Designing a minibinder for HypC/HupF

The target is the bacterial hydrogenase assembly chaperone HypC/HupF.

Target sequence: MCLAVPGKIIKIKDETKIAEVDFGSVVRKASLRLLPDAKVGDWVLVHAGFAIQVLHEQDAMETLKLLEELAQCEPE

Starting binder: GHHDDEIEIAALERLLRAIQGDMRALDDMVRRFKRRLAETDDDEVRRRLRRILGSGALRRRMRDYREAHRRVVRALRELRQ

Folding the sequences together gives this model.
């Protein structure tokens, strides 16, 4: 799957600007190099180890619902 | 230092390619769904595909990828000065 998945920042290491991002079932690290103003609690799109965009919470929820619908439409 | 910049440039170049790939994959998926919408006999499948294709979230995701692409290009330009 090639779509960036939204997750919520739950921890930031200030010295390295590496975030821990919660995707519900897994937590992964992402660089905040491109988003220096991102904070714990923000929703972000993560791709290739980088946070690439901050999302409003409602937009993140709608994106997660869309991803679920997409998974149901590609059964084969 | 110089070496650190080269490592960062390589990582950002990989990100740029990944964004471009996701944009292509999203376009391909939209084309496949439009084709299936035209061909399906199933009313539930038709309704679901119309909901997906008409989704504002889908449009916002493409916009987000374009903005991210521009941000990465700017970062690369700054590192290469």

All structures and effects on binding described here are estimates from a prediction model, not measurements.

1. What does Q20E do in the binder's first helix? Result: the candidate ranks about the same, so the starting binder remains the working design. Neither Gln20 nor Glu20 makes lasting contact with the target, which probably explains why the added charge matters little.

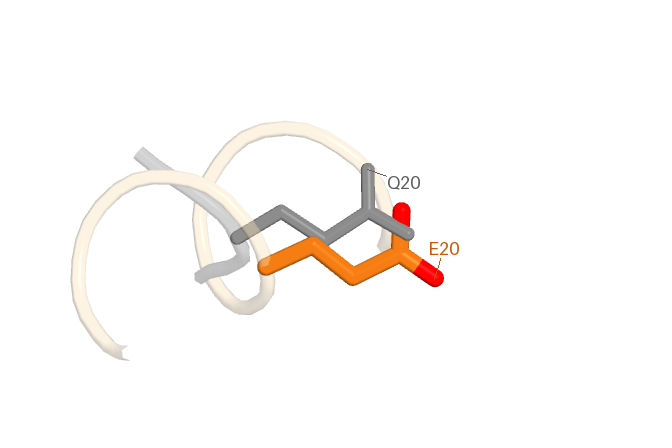
Q20E, with the old side chain gray and the new one orange; target residues, blue in these close-ups, are too distant to appear here. Throughout, dashed lines are the polar contacts of just the one model drawn; the description keeps to bonds found in a majority of the models.

2. How does A25P + R61L fare? Result: it ranks far better and becomes the working design. In helix 1, Ala25 rests against target Cys2, whereas Pro25 meets target Met1. In helix 3, Leu61 gives up the arginine's hydrogen bonds to target Thr63 and the Ala4 backbone but keeps its contact with target Leu45. Binder Asp22 and Leu26 also gain contacts with target Leu3 and Met1, respectively. Leucine may suit the nonpolar surface at Leu45 better than a charged side chain, but neither mutation can be credited alone.

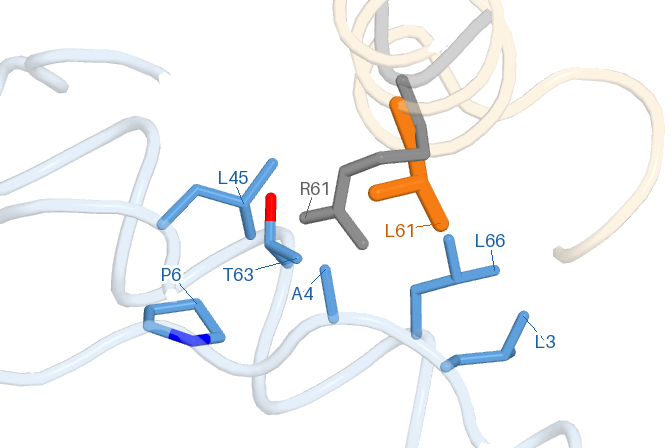
R61L among target Leu3, Ala4, Pro6, Leu45, Thr63 and Leu66.

3. What follows from F33G + E67D? Result: predicted affinity is essentially unchanged, and the working design stays. Gly33 loses the ring's contacts with target Leu70 and Cys73, and the shorter Asp67 loses a hydrogen bond to target Gln53. Binder Arg48 gains a hydrogen bond to the backbone of target Glu69, so the losses may be either minor or offset.

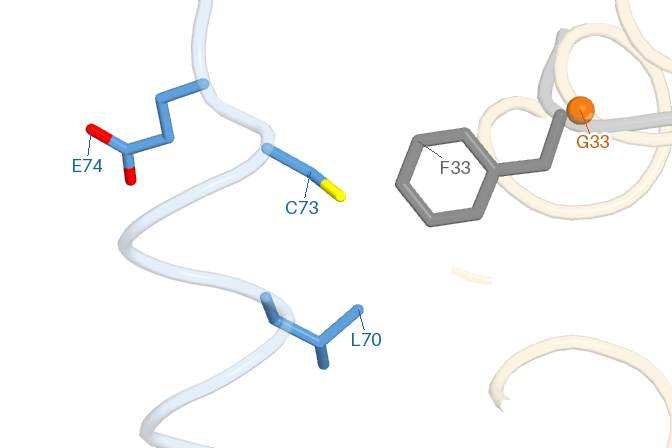
F33G beside target Leu70, Cys73 and Glu74.

4. Where does L49M + A57D rank? Result: about level with the working design, which is kept. Met49 only grazes target Cys73, where Leu49 sits closely. Asp57 loses the alanine's contact with target Leu66 and puts a negative charge near target Glu62. New hydrogen bonds from binder Arg60 to target Thr63 and the Asp59 backbone may compensate.

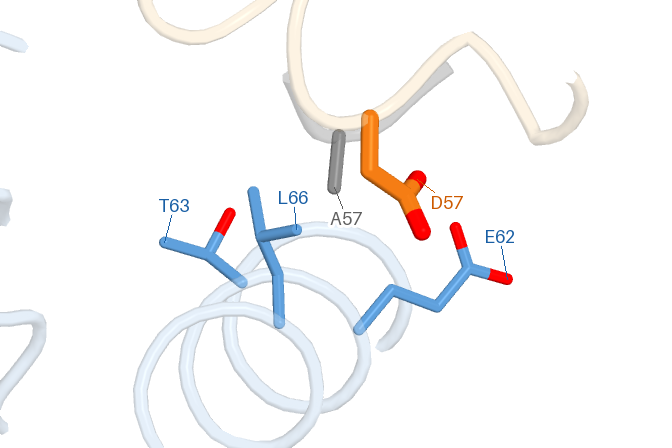
A57D with target Glu62, Thr63 and Leu66.

5. What is the effect of P25G? Result: the candidate comes out ahead in the prediction and is the new working design. Pro25 lies against target Met1, while Gly25 hardly reaches it. Binder Val72 gains contact with target Leu34, though binder Ala18 and Tyr65 each lose an interaction with target His47. These contacts do not clearly explain the gain. Proline cannot donate a backbone hydrogen bond, so removing it may relieve strain in helix 1.

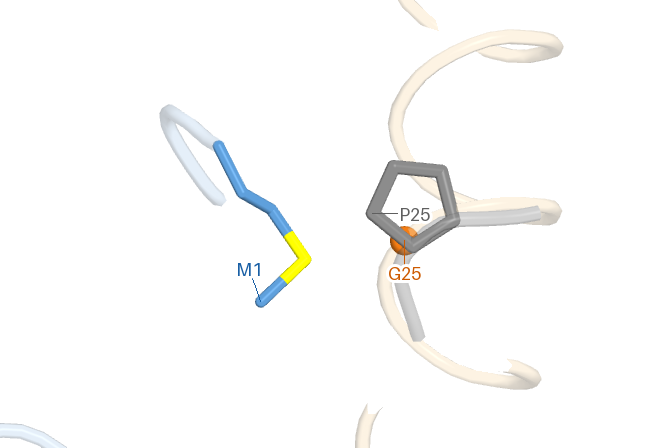
P25G next to target Met1.

6. How does the complex respond to D22Q? Result: predicted affinity decreases sharply, and Asp22 is kept. The aspartate touches target Leu3 and hydrogen-bonds to target His47. Gln22 still touches both, but its hydrogen bond goes to the backbone of target Cys2 instead, and binder Ala18 loses contact with His47. A carboxylate paired with this histidine appears to be worth more than the amide's new contacts.

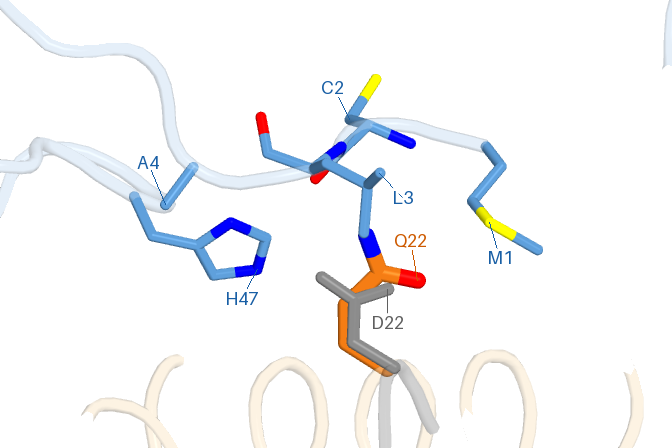
D22Q with target Cys2, Leu3 and His47.

7. What happens with D22E + L58A? Result: it ranks far worse and is set aside. Glu22 keeps the charge but is one carbon longer, and it hydrogen-bonds to the backbone of target Leu3 in place of His47. Ala58 scarcely reaches target Leu66, which Leu58 covers. Either loss could contribute.

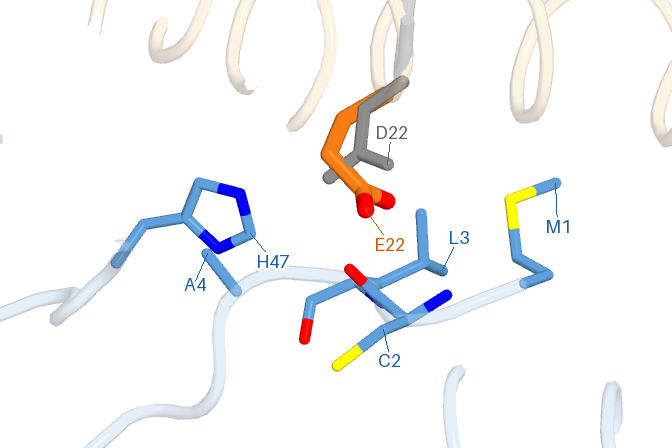
D22E with target Cys2, Leu3 and His47.

8. Does R35K change the ranking? Result: not appreciably, and the working design stands. Both side chains are positive, and neither holds a steady contact with the target from this spot on helix 1.

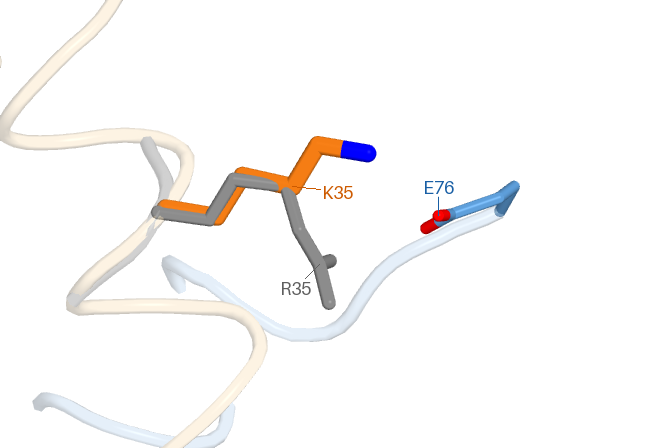
R35K near target Glu76.

9. How does D22N + M29Y compare? Result: the calculation strongly disfavors it, and neither mutation is kept. Asn22 retains the hydrogen bond to target His47 and adds one to the target's Cys2 backbone, but has no charge. Tyr29 abandons the methionine's partner, target Leu70, for target Met1, Glu74 and Pro75. Binder Ile52 also loses Leu70. The cost could lie in the missing charge, the disturbed nonpolar packing, or both.

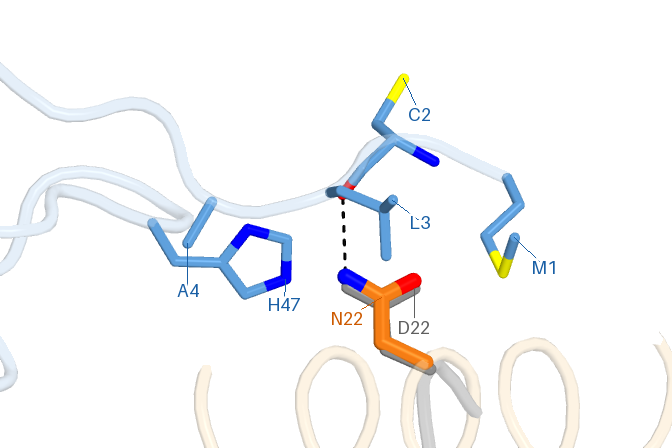
D22N with target Cys2, Leu3 and His47.

10. What does E8R + R60F do? Result: it comes out behind in the prediction and is dropped. Glu8 forms a salt bridge with target Arg33, whereas Arg8 puts two positive charges together. Phe60 cannot replace the arginine's salt bridges to target Asp59 and Glu62. Poorer charge matching is the likely cause, though each mutation's share is unknown.

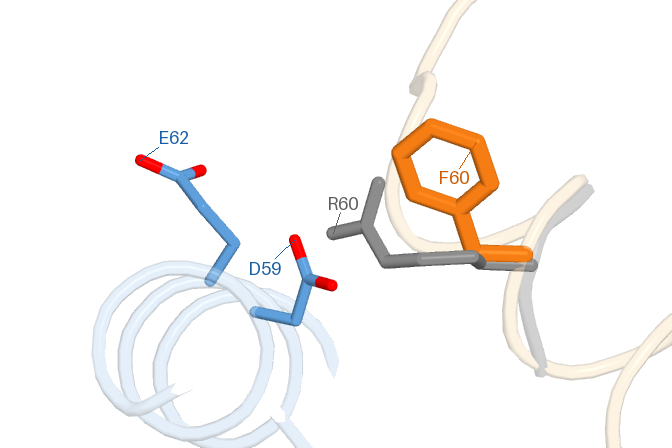
R60F beside target Asp59 and Glu62.

11. Where does E39K + L58H land? Result: it ranks worse, so the working design is unchanged. Position 39 has no lasting target contact with either side chain. The more polar His58 only brushes target Leu66, and binder Leu26 and Ile52 lose nonpolar contacts too. As in candidate 7, removing Leu58 accompanies a decline, suggesting that its fit against Leu66 matters.

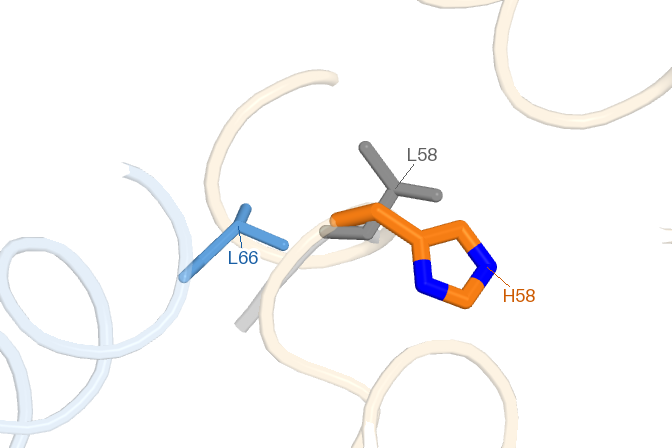
L58H next to target Leu66.

12. What comes of R32Y + A57L? Result: the pair is predicted to destabilize the complex greatly and is not carried forward. Tyr32 loses the arginine's contact with target Glu76. The bulkier Leu57 adds target Thr63 to its contacts with Glu62 and Leu66, but binder Asp22 and Leu26 lose their hold on the target's N-terminus. That disruption may outweigh the added packing, though it cannot be traced to one mutation.

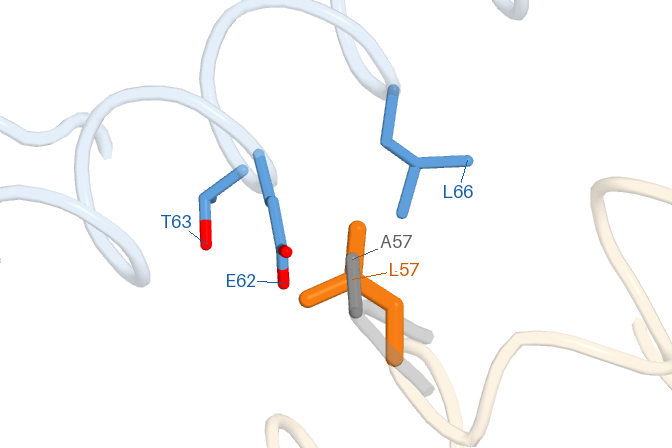
A57L with target Glu62, Thr63 and Leu66.

13. How does E39R fare? Result: it ranks about the same and is not adopted. Neither Glu39 nor Arg39 engages the target steadily. This tolerance of a charge reversal points to L58H as the likelier cause of the decline in candidate 11.

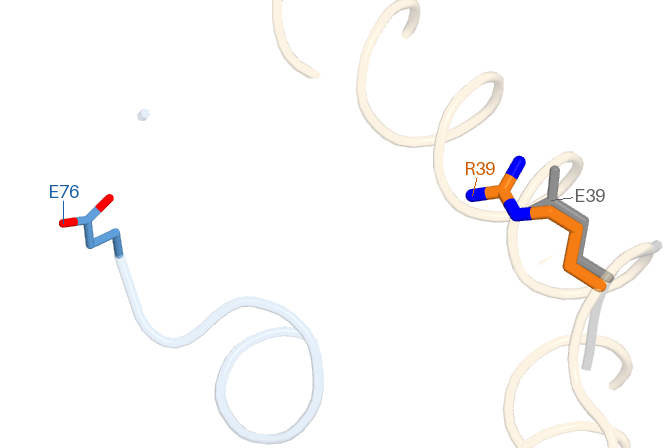
E39R near target Glu76.

14. What is the effect of R36Y + R60K? Result: predicted affinity holds roughly steady, and the working design stays. Tyr36 loses the salt bridge to target Glu74. Lys60 still touches target Asp59 but no longer bridges to it or to Glu62. These bridges seem dispensable, at least while position 60 stays positive, which casts some suspicion on E8R in candidate 10.

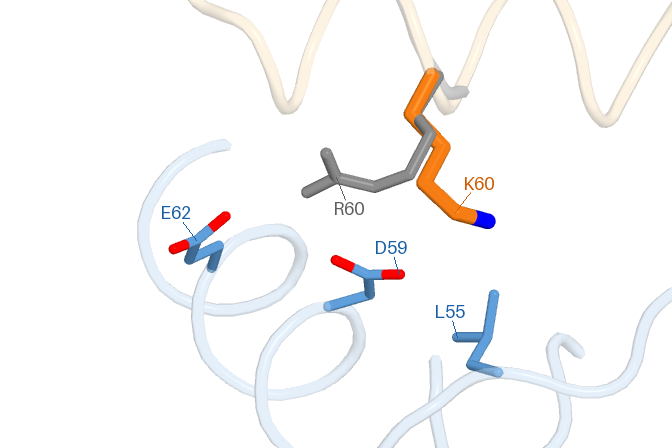
R60K with target Leu55, Asp59 and Glu62.

15. Does L79D shift the prediction? Result: the candidate comes out about even, and Leu79 is retained. The leucine only grazes target Arg33, while Asp79 forms a salt bridge with it. Pairing charges means stripping some water from both, which may cancel the benefit here.

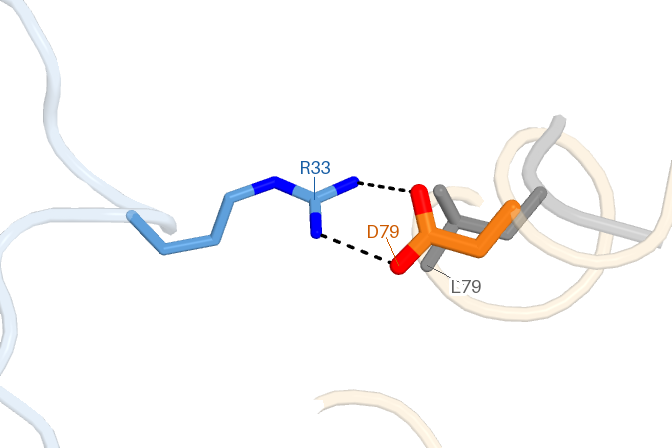
L79D beside target Arg33.

16. What happens with D22L + R36I? Result: a large decrease in predicted affinity leaves the working design in place. Leu22 lies against target Met1 and Leu3, but its side chain cannot hydrogen-bond to His47. Ile36 loses the salt bridge to target Glu74. Since candidate 14 tolerates losing that bridge, D22L is the more probable cause.

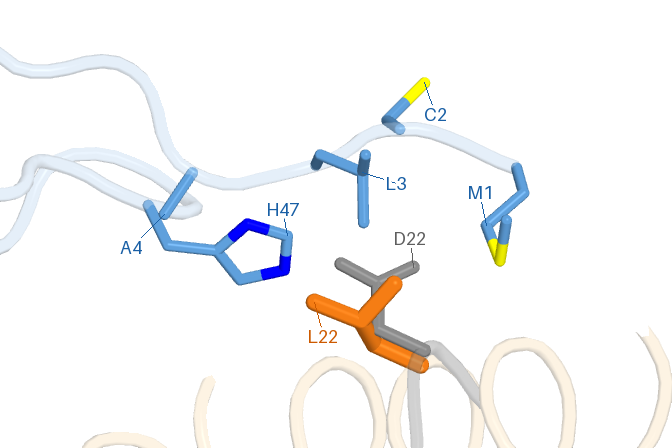
D22L with target Met1, Leu3 and His47.

17. How does L12A compare? Result: it is disfavored by the calculation, and Leu12 stays. The leucine rests on the ring of target Phe50, which alanine is too short to reach. With no other contacts changing, lost hydrophobic packing is the simplest explanation.

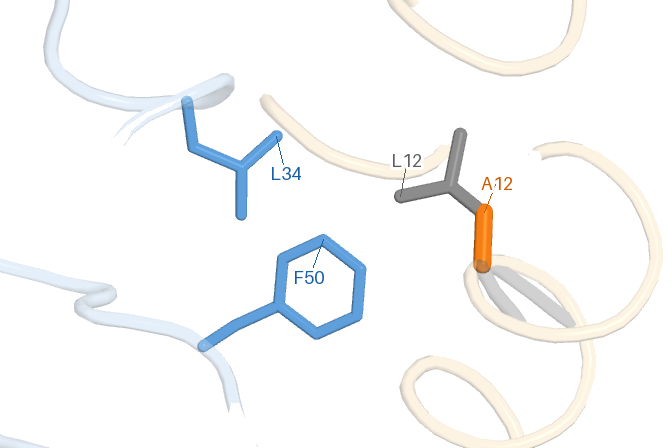
L12A with target Leu34 and Phe50.

18. What does D64Y + Y65N do? Result: it ranks worse and is not kept. Tyr64 adds contact with target Leu55 but loses the aspartate's hydrogen bond to target Gln53. Asn65 gives up the tyrosine's packing and hydrogen bond at the backbone of target Ala4. Binder Leu61 also loses target Leu45, and binder Glu67 its bond to Gln53. Helix 3 seems to sit less well, through either mutation or both.

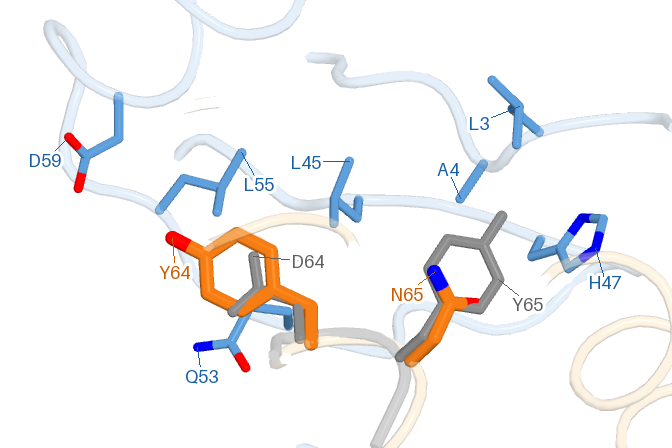
D64Y + Y65N among target Ala4, Leu45, Gln53 and Leu55.

The best design overall is candidate 5. It differs from the start by A25G + R61L, ranks far better, and has a confidently predicted interface.

Final binder: GHHDDEIEIAALERLLRAIQGDMRGLDDMVRRFKRRLAETDDDEVRRRLRRILGSGALRRLMRDYREAHRRVVRALRELRQ

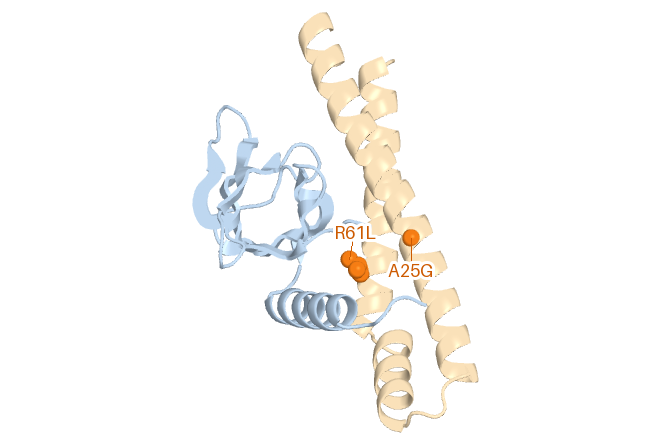
The whole final complex, with the target pale blue, the binder pale orange and the changes A25G + R61L as orange spheres.

Against this target, the predictions most clearly favor a short, acidic side chain at binder position 22, hydrogen-bonded to target His47. Every candidate replacing Asp22 ranks far worse, although only D22Q is tested alone. They also favor nonpolar packing: binder Leu12 on target Phe50 and, on evidence from paired mutations, Leu58 on target Leu66 and Leu61 on target Leu45. Binder Leu15, Leu26 and Met29 add packing at target Phe50, the N-terminus and Leu70, respectively, but their individual worth is untested. At position 25, glycine is favored over proline.

Among the binder's polar contacts, those likely worth keeping are Glu8 with target Arg33, Asp64 with target Gln53, and Tyr65 with the target's Ala4 backbone. Positions 20, 35 and 39 tolerate the single mutations tried. The predictions argue against shrinking Leu12 and, less directly, against a small or polar residue at 58, a positive charge at 8, and combinations that loosen contact with the target's N-terminus.